The target was a CdiI immunity protein domain-containing protein from Pseudomonas, possibly a single domain of it: MSTEFPELHDFFGAYFHQDWPDEHGTAEEVLDAFLAESDVDDLRAIQQELNDLIERRKDESELRAYLLRELSCYYSYWIAWGTGEAWLRHIARRLSSRVDR

The starting binder was a nanobody (VHH) of 125 residues: QVQLVETGGGLVQPGGSLRLSCTASGFPIRKATMNWVRQAPGKGLEWLSGIYRFSGYAYYADSVKGRFTISRDNAKNTLYLQMNSLQPDDTAVYFCAKAPPGTDFGYLEEELYIWGQGTQVTVSS

Predicted structure:
């Protein structure tokens, strides 16, 4: 096993799987479900890895390949967010609002 | 002392159904990525199905999709495999297995998993 981000890998595979649009109408609804269902320890573990990934400063080509291929993400985030960095920072803000209060 | 114990195997006629159970101890099953894997006589391990630790969304091998259903009951700390439309080539020892975090389904690294002892399923007239 070679993934650097096991928490993110499992998060994306669990929530942004290939059938995610059948379960939720929008990507924001996926995040709503994740935040409502998860305990604080899981949220903090994912937050730490997410912040680490953002700090890697991958360019968009590299980041897209990484999210889709290595982290099992089936969401075409670039349509709504333009870049993976923008989308990941949005997720980080949602996490921070949930766990840092 | 992490432990997995499978039950529910047995002899069944072609077309029949069985429900396998895997009771976990030493960890909450909700917090683990769990799998069903089988080994037919004289064959290697075949991954069948898995659930990630965060949600209940289930993944399946093409060979069993539509016939097998994985599920879990967090209150009983138990993983299930409902097997329908069983055929003779489903005869195997069935294992539940706990994968380490970050493991892709379908790619077995056996030494990193926690395994049960297995339960025999025999499909025969």
């Amino acid at each position: 096993m070679s993934t650097e981000f096991p928490e993110l890998h499992d998060f994306f595979g669990a929530y942004f799987h290939q059938d995610w649009p059948d379960e939720h109408g929008t990507a924001e609804e996926v995040l709503d479900a994740f935040l409502a269902e998860s305990d604080v320890d899981d949220l903090r573990a994912i937050q730490q890895e997410l912040n680490d990934l953002i700090e890697r400063r991958k360019d968009e080509s590299e980041l897209r390949a990484y999210l889709l291929r290595e982290l099992s993400c089936y969401y075409s985030y670039w349509i709504a967010w333009g870049t993976g960095e923008a989308w990941l920072r949005h997720i980080a803000r949602r996490l921070s609002s949930r766990v840092d209060r | 002392q992490v432990q997995l114990v499978e039950t529910g195997g047995g002899l069944v006629q072609p077309g029949g159904s069985l429900r396998l159970s895997c009771t976990a101890s030493g960890f909450p099953i909700r917090k683990a990525t769990m799998n069903w894997v089988r080994q037919a006589p004289g064959k290697g391990l075949e991954w069948l199905s898995g659930i990630y630790r965060f949600s209940g969304y289930a993944y399946y091998a093409d060979s069993v999709k539509g016939r097998f259903t994985i599920s879990r009951d967090n209150a009983k700390n138990t993983l299930y495999l409902q097997m329908n439309s069983l055929q003779p080539d489903d005869t195997a020892v069935y294992f539940c297995a706990k994968a380490p975090p970050g493991t892709d389904f379908g790619y077995l690294e056996e030494e990193l998993y926690i395994w049960g002892q297995g339960t025999q399923v025999t499909v025969s007239s």

Numbering ran sequentially along each chain, not by an antibody scheme. The site centred on the target's helical stretch from Glu7 to Tyr15 and was rich in acids, including Asp10, Asp19, Asp39 and Asp42. The nanobody's CDR2 loop made most of the initial contacts, CDR1 supplied salt bridges, and CDR3 reached the target's N-terminus. All structures and binding outcomes here were computed predictions, and none came from an experiment.

The first mutant had glutamine in place of Gly102 and threonine in place of Asp104. The glycine backbone had hydrogen-bonded to target Asp10, and the aspartate to target His9. It was expected to be a far weaker binder than the parent sequence, meaning the best design so far. No reliable pose emerged. A side chain at 102 may have crowded the target helix, although either mutation could have been responsible.

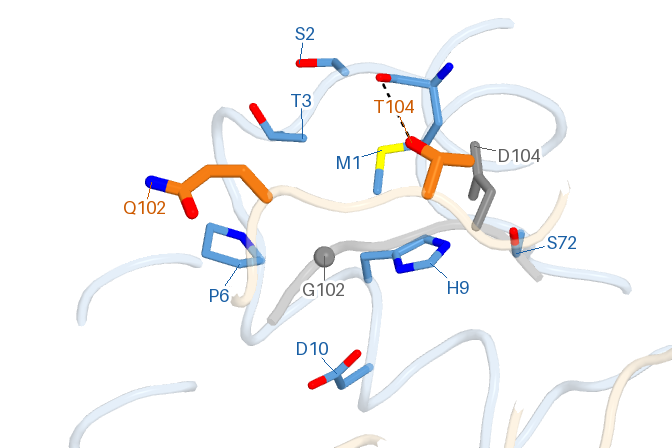
Glutamine in place of Gly102 and threonine in place of Asp104 near target His9 and Asp10, with old side chains gray, new ones orange and target residues blue. In every panel, a dashed line is a polar contact in that particular model; the text goes by what most predictions agree on, which may be fewer bonds.

Next came asparagine in place of Tyr57, which had rested against target His17 and Asp19 and hydrogen-bonded to the latter, and tyrosine in place of Asp104, the partner of target His9. A weaker binder was expected. Asn57 hydrogen-bonded to target Ala14 and His17, while Tyr104 spread over the target's first three residues, His9 and Glu70. Losing the Asp19 contact, along with a backbone hydrogen bond from binder Phe54 to target Tyr15, may have outweighed these gains.

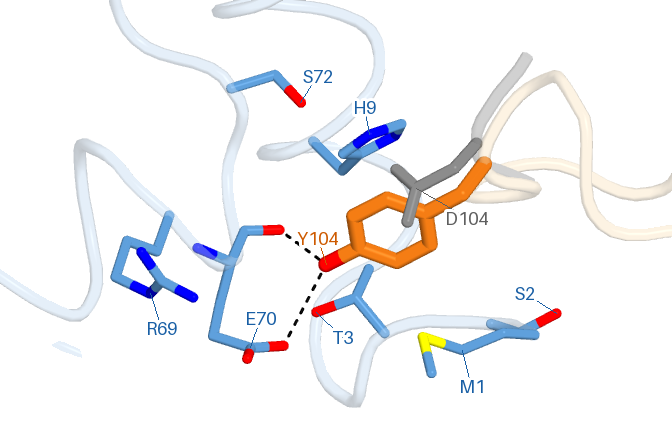
Tyrosine in place of Asp104, with target Met1, His9 and Glu70.

Threonine in place of Ser55 was paired with arginine in place of Gly102. The serine had lain against target Ala14 and Tyr15, hydrogen-bonding to the Ala14 backbone, and the glycine had bonded to target Asp10. This mutant was expected to bind much more weakly and could not be placed with confidence. Arginine might have suited the nearby acids in charge, but plausibly lacked room.

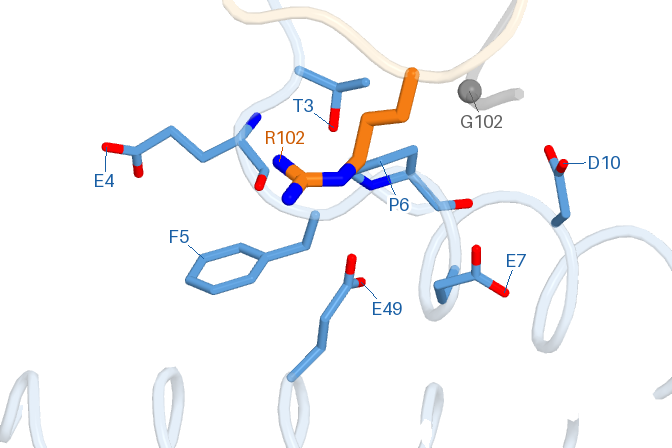
Arginine in place of Gly102, laid onto the parent's pose near target Pro6, Glu7 and Asp10.

Another mutant carried serine in place of Thr103, which had only grazed target Met1, His9 and Asp10, and asparagine in place of Asp104, bonded to His9. Expected binding was essentially unchanged. Asn104 kept the hydrogen bond and Ser103 stayed peripheral, suggesting that position 104 needed no negative charge. Elsewhere, binder Arg30 gained a salt bridge to target Glu37, while binder Tyr52 and Phe54 lost some packing. The parent sequence was retained.

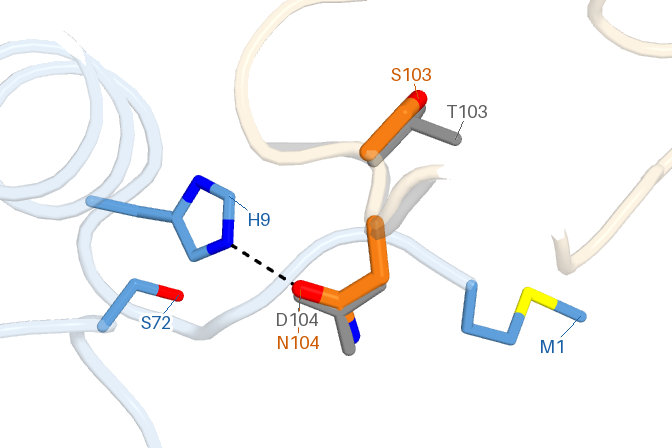
Serine in place of Thr103 and asparagine in place of Asp104, with target Met1, His9 and Ser72.

Aspartate was then put in place of Phe54, and methionine in place of the peripheral Thr103. The phenyl ring had nestled among target Asp10, Phe11, Ala14, Tyr15, Asp42 and Ile46. The expectation was a far weaker binder, and no dependable complex was modelled. A carboxylate would probably be unwelcome in this hydrophobic pocket edged with acids, though the methionine's effect was not separated.

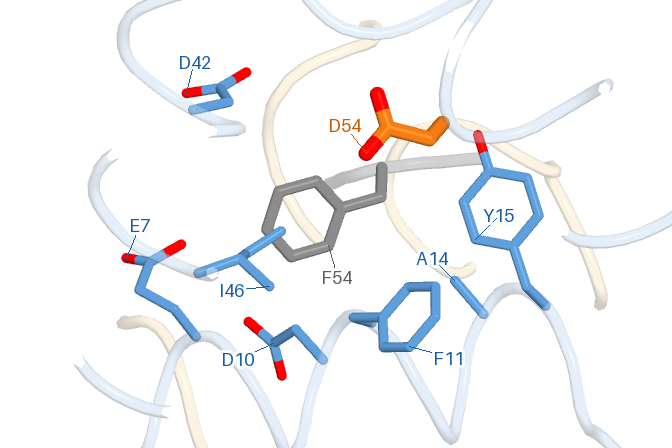
Aspartate in place of Phe54, with target Phe11, Tyr15, Asp42 and Ile46.

Methionine in place of Gly102, the backbone partner of target Asp10, accompanied methionine in place of Leu112, which had brushed target Met1. This too was expected to be a much weaker binder, with no trustworthy pose. The recurring result suggested that position 102 needed glycine's small size or backbone freedom.

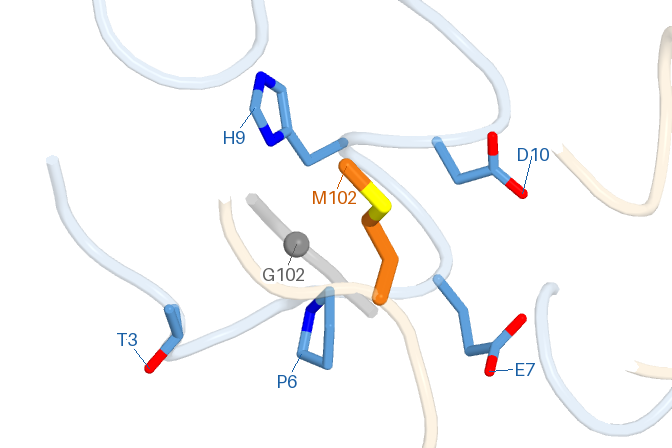
Methionine in place of Gly102, with target Pro6, His9 and Asp10.

Tyrosine in place of Asp104 returned, now with aspartate in place of Glu109. The old residues had hydrogen-bonded to target His9 and the Met1 backbone, respectively. The mutant was expected to be a stronger binder and became the parent sequence. Tyr104 covered target Met1, Ser2, Thr3, His9 and Glu70, hydrogen-bonding to both the backbone and side chain of Glu70, whereas Asp109 hardly reached Met1. The broader contact probably offset losses at binder Tyr52 and Phe54. It also cast suspicion on Asn57 in the earlier pairing, although a contribution from Asp109 remained possible.

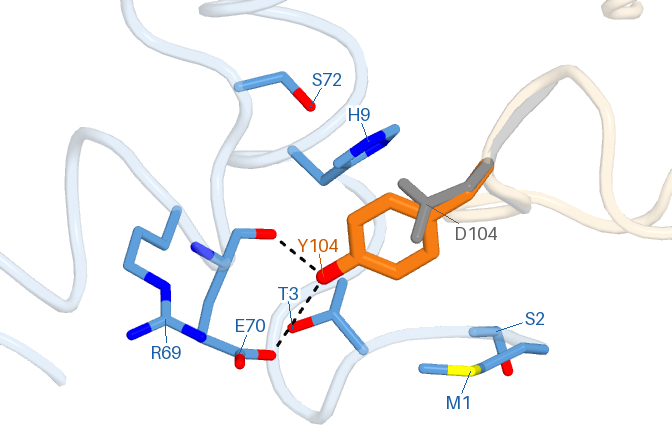
Tyrosine in place of Asp104, beside target Met1, Ser2, Thr3, His9 and Glu70.

On this background, phenylalanine in place of Ser55 and leucine in place of Gly102 altered the contacts with target Ala14 and Tyr15 and with target Asp10, respectively. Much weaker binding was expected, and the nanobody found no convincing position. Both mutations added bulk where small residues had approached the target closely, so either could have caused crowding.

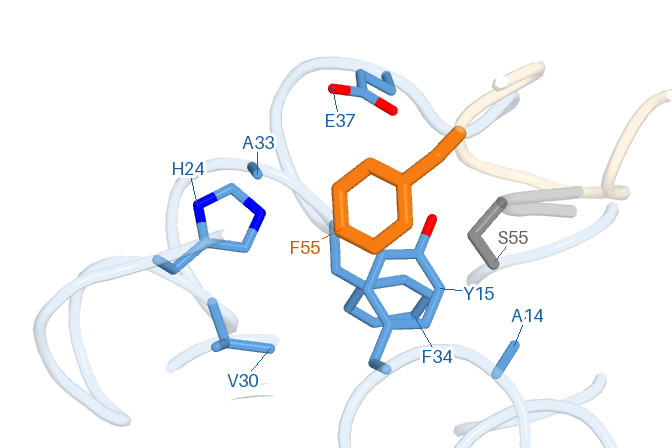
Phenylalanine in place of Ser55, with target Ala14, Tyr15, Phe34 and Glu37.

Glutamate was introduced in place of both Tyr57, which had engaged target His17 and Asp19, and Thr103, which had skimmed the target's N-terminus, His9 and Asp10. The result was expected to be a far weaker binder. Its pose was too uncertain to interpret, but repulsion from the acidic surface and loss of the aromatic ring were both plausible causes.

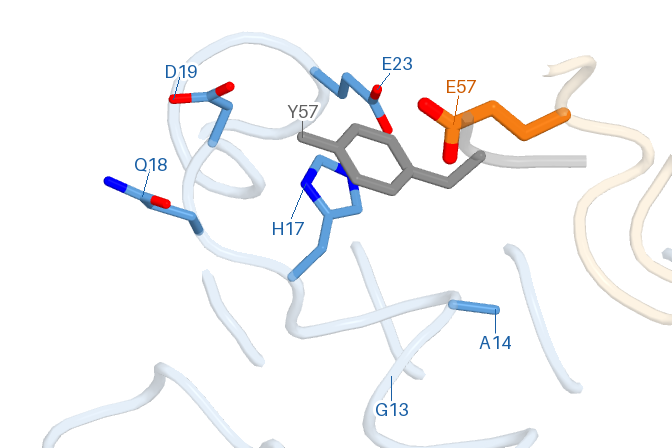
Glutamate in place of Tyr57, with target His17, Asp19 and Glu23.

The following mutant had glycine in place of Ser55, the hydrogen-bond partner of target Ala14, and valine in place of Thr103, still at the fringe of the site. It was expected to be a stronger binder, and both mutations were carried forward. Neither new residue made more than glancing contact. However, binder Tyr52 and Phe54 regained packing against target Asp10 and Ile46, respectively, and binder Tyr59 recovered a hydrogen bond to the target Gly13 backbone. CDR2 may therefore have seated better, through either mutation or both.

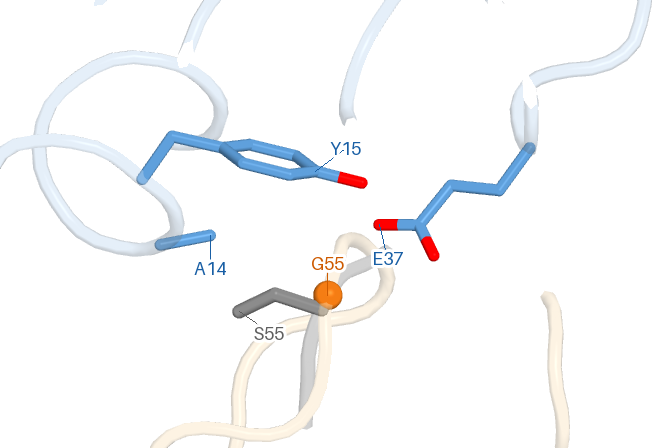
Glycine in place of Ser55, with target Ala14, Tyr15 and Glu37.

Lysine in place of Tyr57, the ring against target His17 and Asp19, was combined with asparagine in place of Tyr107, which had scarcely met target Met1. A far weaker binder than the new parent sequence was expected. Lys57 still touched His17 and formed a salt bridge with Asp19, while Asn107 made no lasting contact. Charge pairing may have been a poor substitute for the ring, or Tyr107 may have supported the shape of CDR3.

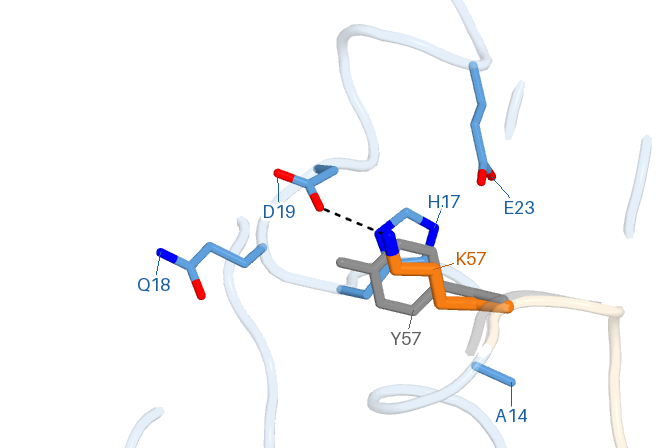
Lysine in place of Tyr57, with target His17 and Asp19.

Isoleucine in place of Tyr57 came with serine in place of Tyr104. The first ring had contacted target His17 and Asp19, the second target Met1, Ser2, His9 and Glu70. This mutant was expected to bind far more weakly. Ile57 lay against target Ala14 and His17 but missed Asp19, and Ser104 offered only a hydrogen bond to His9. Reduced contact at both positions was the likely cost.

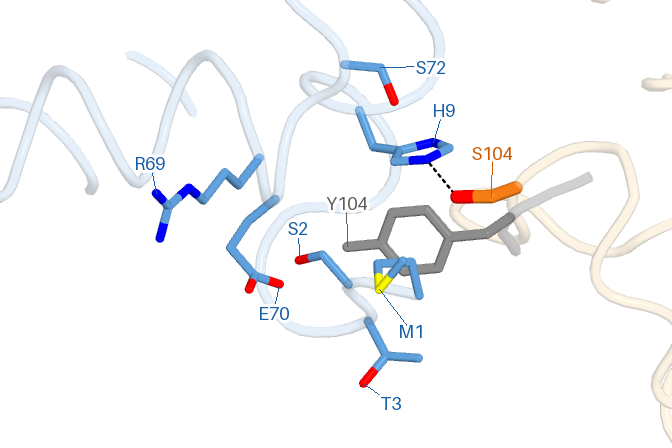
Serine in place of Tyr104, with target Met1, His9 and Glu70.

Glutamate in place of Pro100, which had no persistent target contact, was tested with histidine in place of Tyr104, which had spanned the target's N-terminus, His9 and Glu70. The pair was expected to give a stronger binder and entered the parent sequence. His104 kept the packing against His9 and Glu70 and the hydrogen bond to the Glu70 backbone, and binder Tyr59 gained contact with target His17. Glu100 did not engage the target. The smaller ring apparently sufficed, but the contacts did not clearly explain the gain.

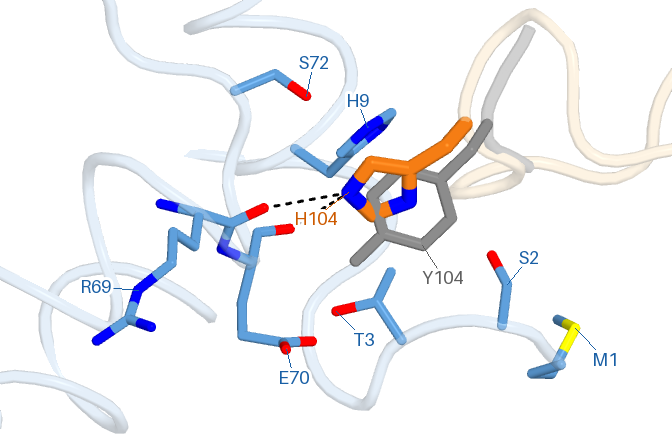
Histidine in place of Tyr104, with target His9 and Glu70.

Tyrosine was next put in place of Arg53, which had formed salt bridges with target Glu7 and Asp10, and serine in place of Pro101, which had lightly touched target Pro6 and Asp10. Expected binding fell sharply. Both new residues hydrogen-bonded to Glu7, with Tyr53 against Asp10 and Ser101 against Pro6. The salt bridges were gone, however, as was one between binder Arg30 and target Asp39. Lost charge pairing probably mattered, and removing proline may also have loosened CDR3.

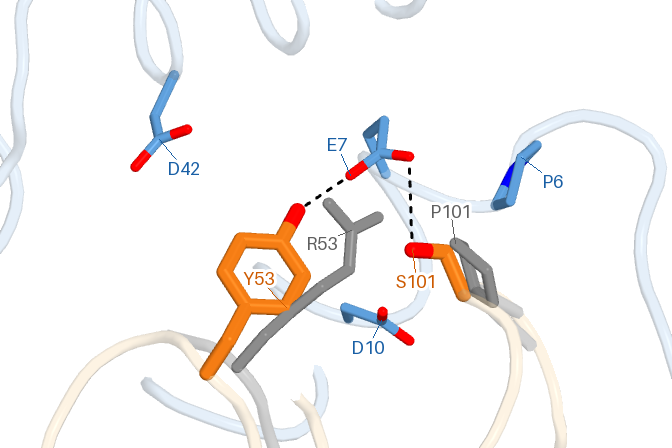
Tyrosine in place of Arg53 and serine in place of Pro101, with target Pro6, Glu7, Asp10 and Asp42.

Lysine in place of Arg53, the partner of target Glu7 and Asp10, was joined by tyrosine in place of His104, which had sat against target His9 and Glu70. The mutant was expected to be a weaker binder. Lys53 paired with target Glu7 and Asp42 but lost Asp10. Tyr104 recovered contact with target Met1, while binder Tyr59 left target His17. Arginine's broad guanidinium group may have fitted Asp10 better, although the reversion at 104 could also have explained the decline.

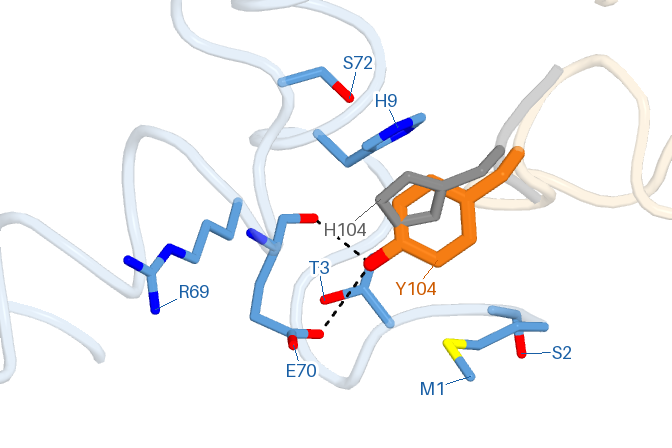
Tyrosine in place of His104, with target Met1, His9 and Glu70.

Leucine in place of Phe54 and arginine in place of Tyr57 changed, respectively, the ring in the pocket lined by target Phe11, Tyr15 and Ile46 and the ring against target His17 and Asp19. A much weaker binder was expected, and no credible pose was obtained. Leucine may have underfilled the pocket, and arginine may have failed to reproduce tyrosine's flat contact.

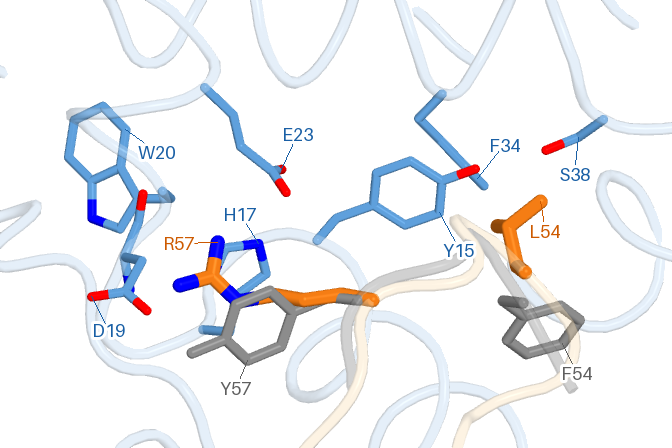
Leucine in place of Phe54 and arginine in place of Tyr57, laid onto the parent's pose near target Tyr15, His17 and Asp19.

The best design overall carried Gly55, Glu100, Val103, His104 and Asp109, and was expected to be a far stronger binder than the starting nanobody, with a confidently modelled interface: QVQLVETGGGLVQPGGSLRLSCTASGFPIRKATMNWVRQAPGKGLEWLSGIYRFGGYAYYADSVKGRFTISRDNAKNTLYLQMNSLQPDDTAVYFCAKAEPGVHFGYLDEELYIWGQGTQVTVSS

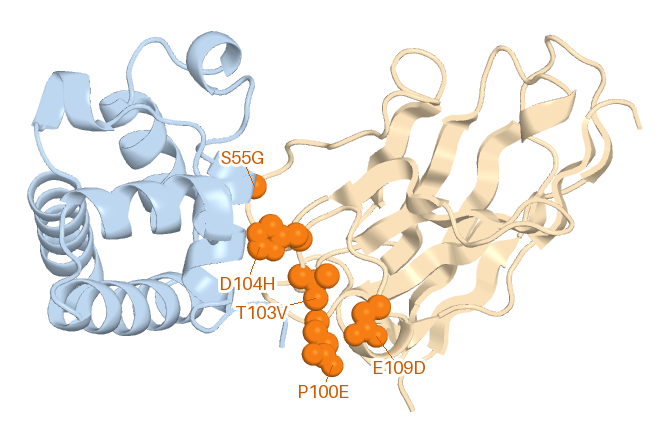
The whole final complex, with the target pale blue, the binder pale orange and side chains that differ from the start as orange spheres.

The predictions favored a binder that met this target's acids with positive charges and its neighbouring surfaces with rings. Binder Arg30 and Lys31 paired with target Asp39, Lys31 also with Asp42, and binder Arg53 with target Glu7 and Asp10. In CDR2, Phe54 filled the hydrophobic pocket, Tyr57 combined packing with a hydrogen bond to target Asp19, and Tyr52 and Tyr59, never mutated, covered the helix around target Gly13. In CDR3, the favored residues were glycine at 102 and a polar ring, histidine or tyrosine, at 104 to reach target His9 and Glu70. A small residue suited binder position 55. The predictions disfavored bulk at binder positions 55 or 102, loss of Arg53, and replacement of Phe54 or Tyr57, even when the new charge complemented the target. Because mutations always came in pairs, each of these single-position preferences remained an inference.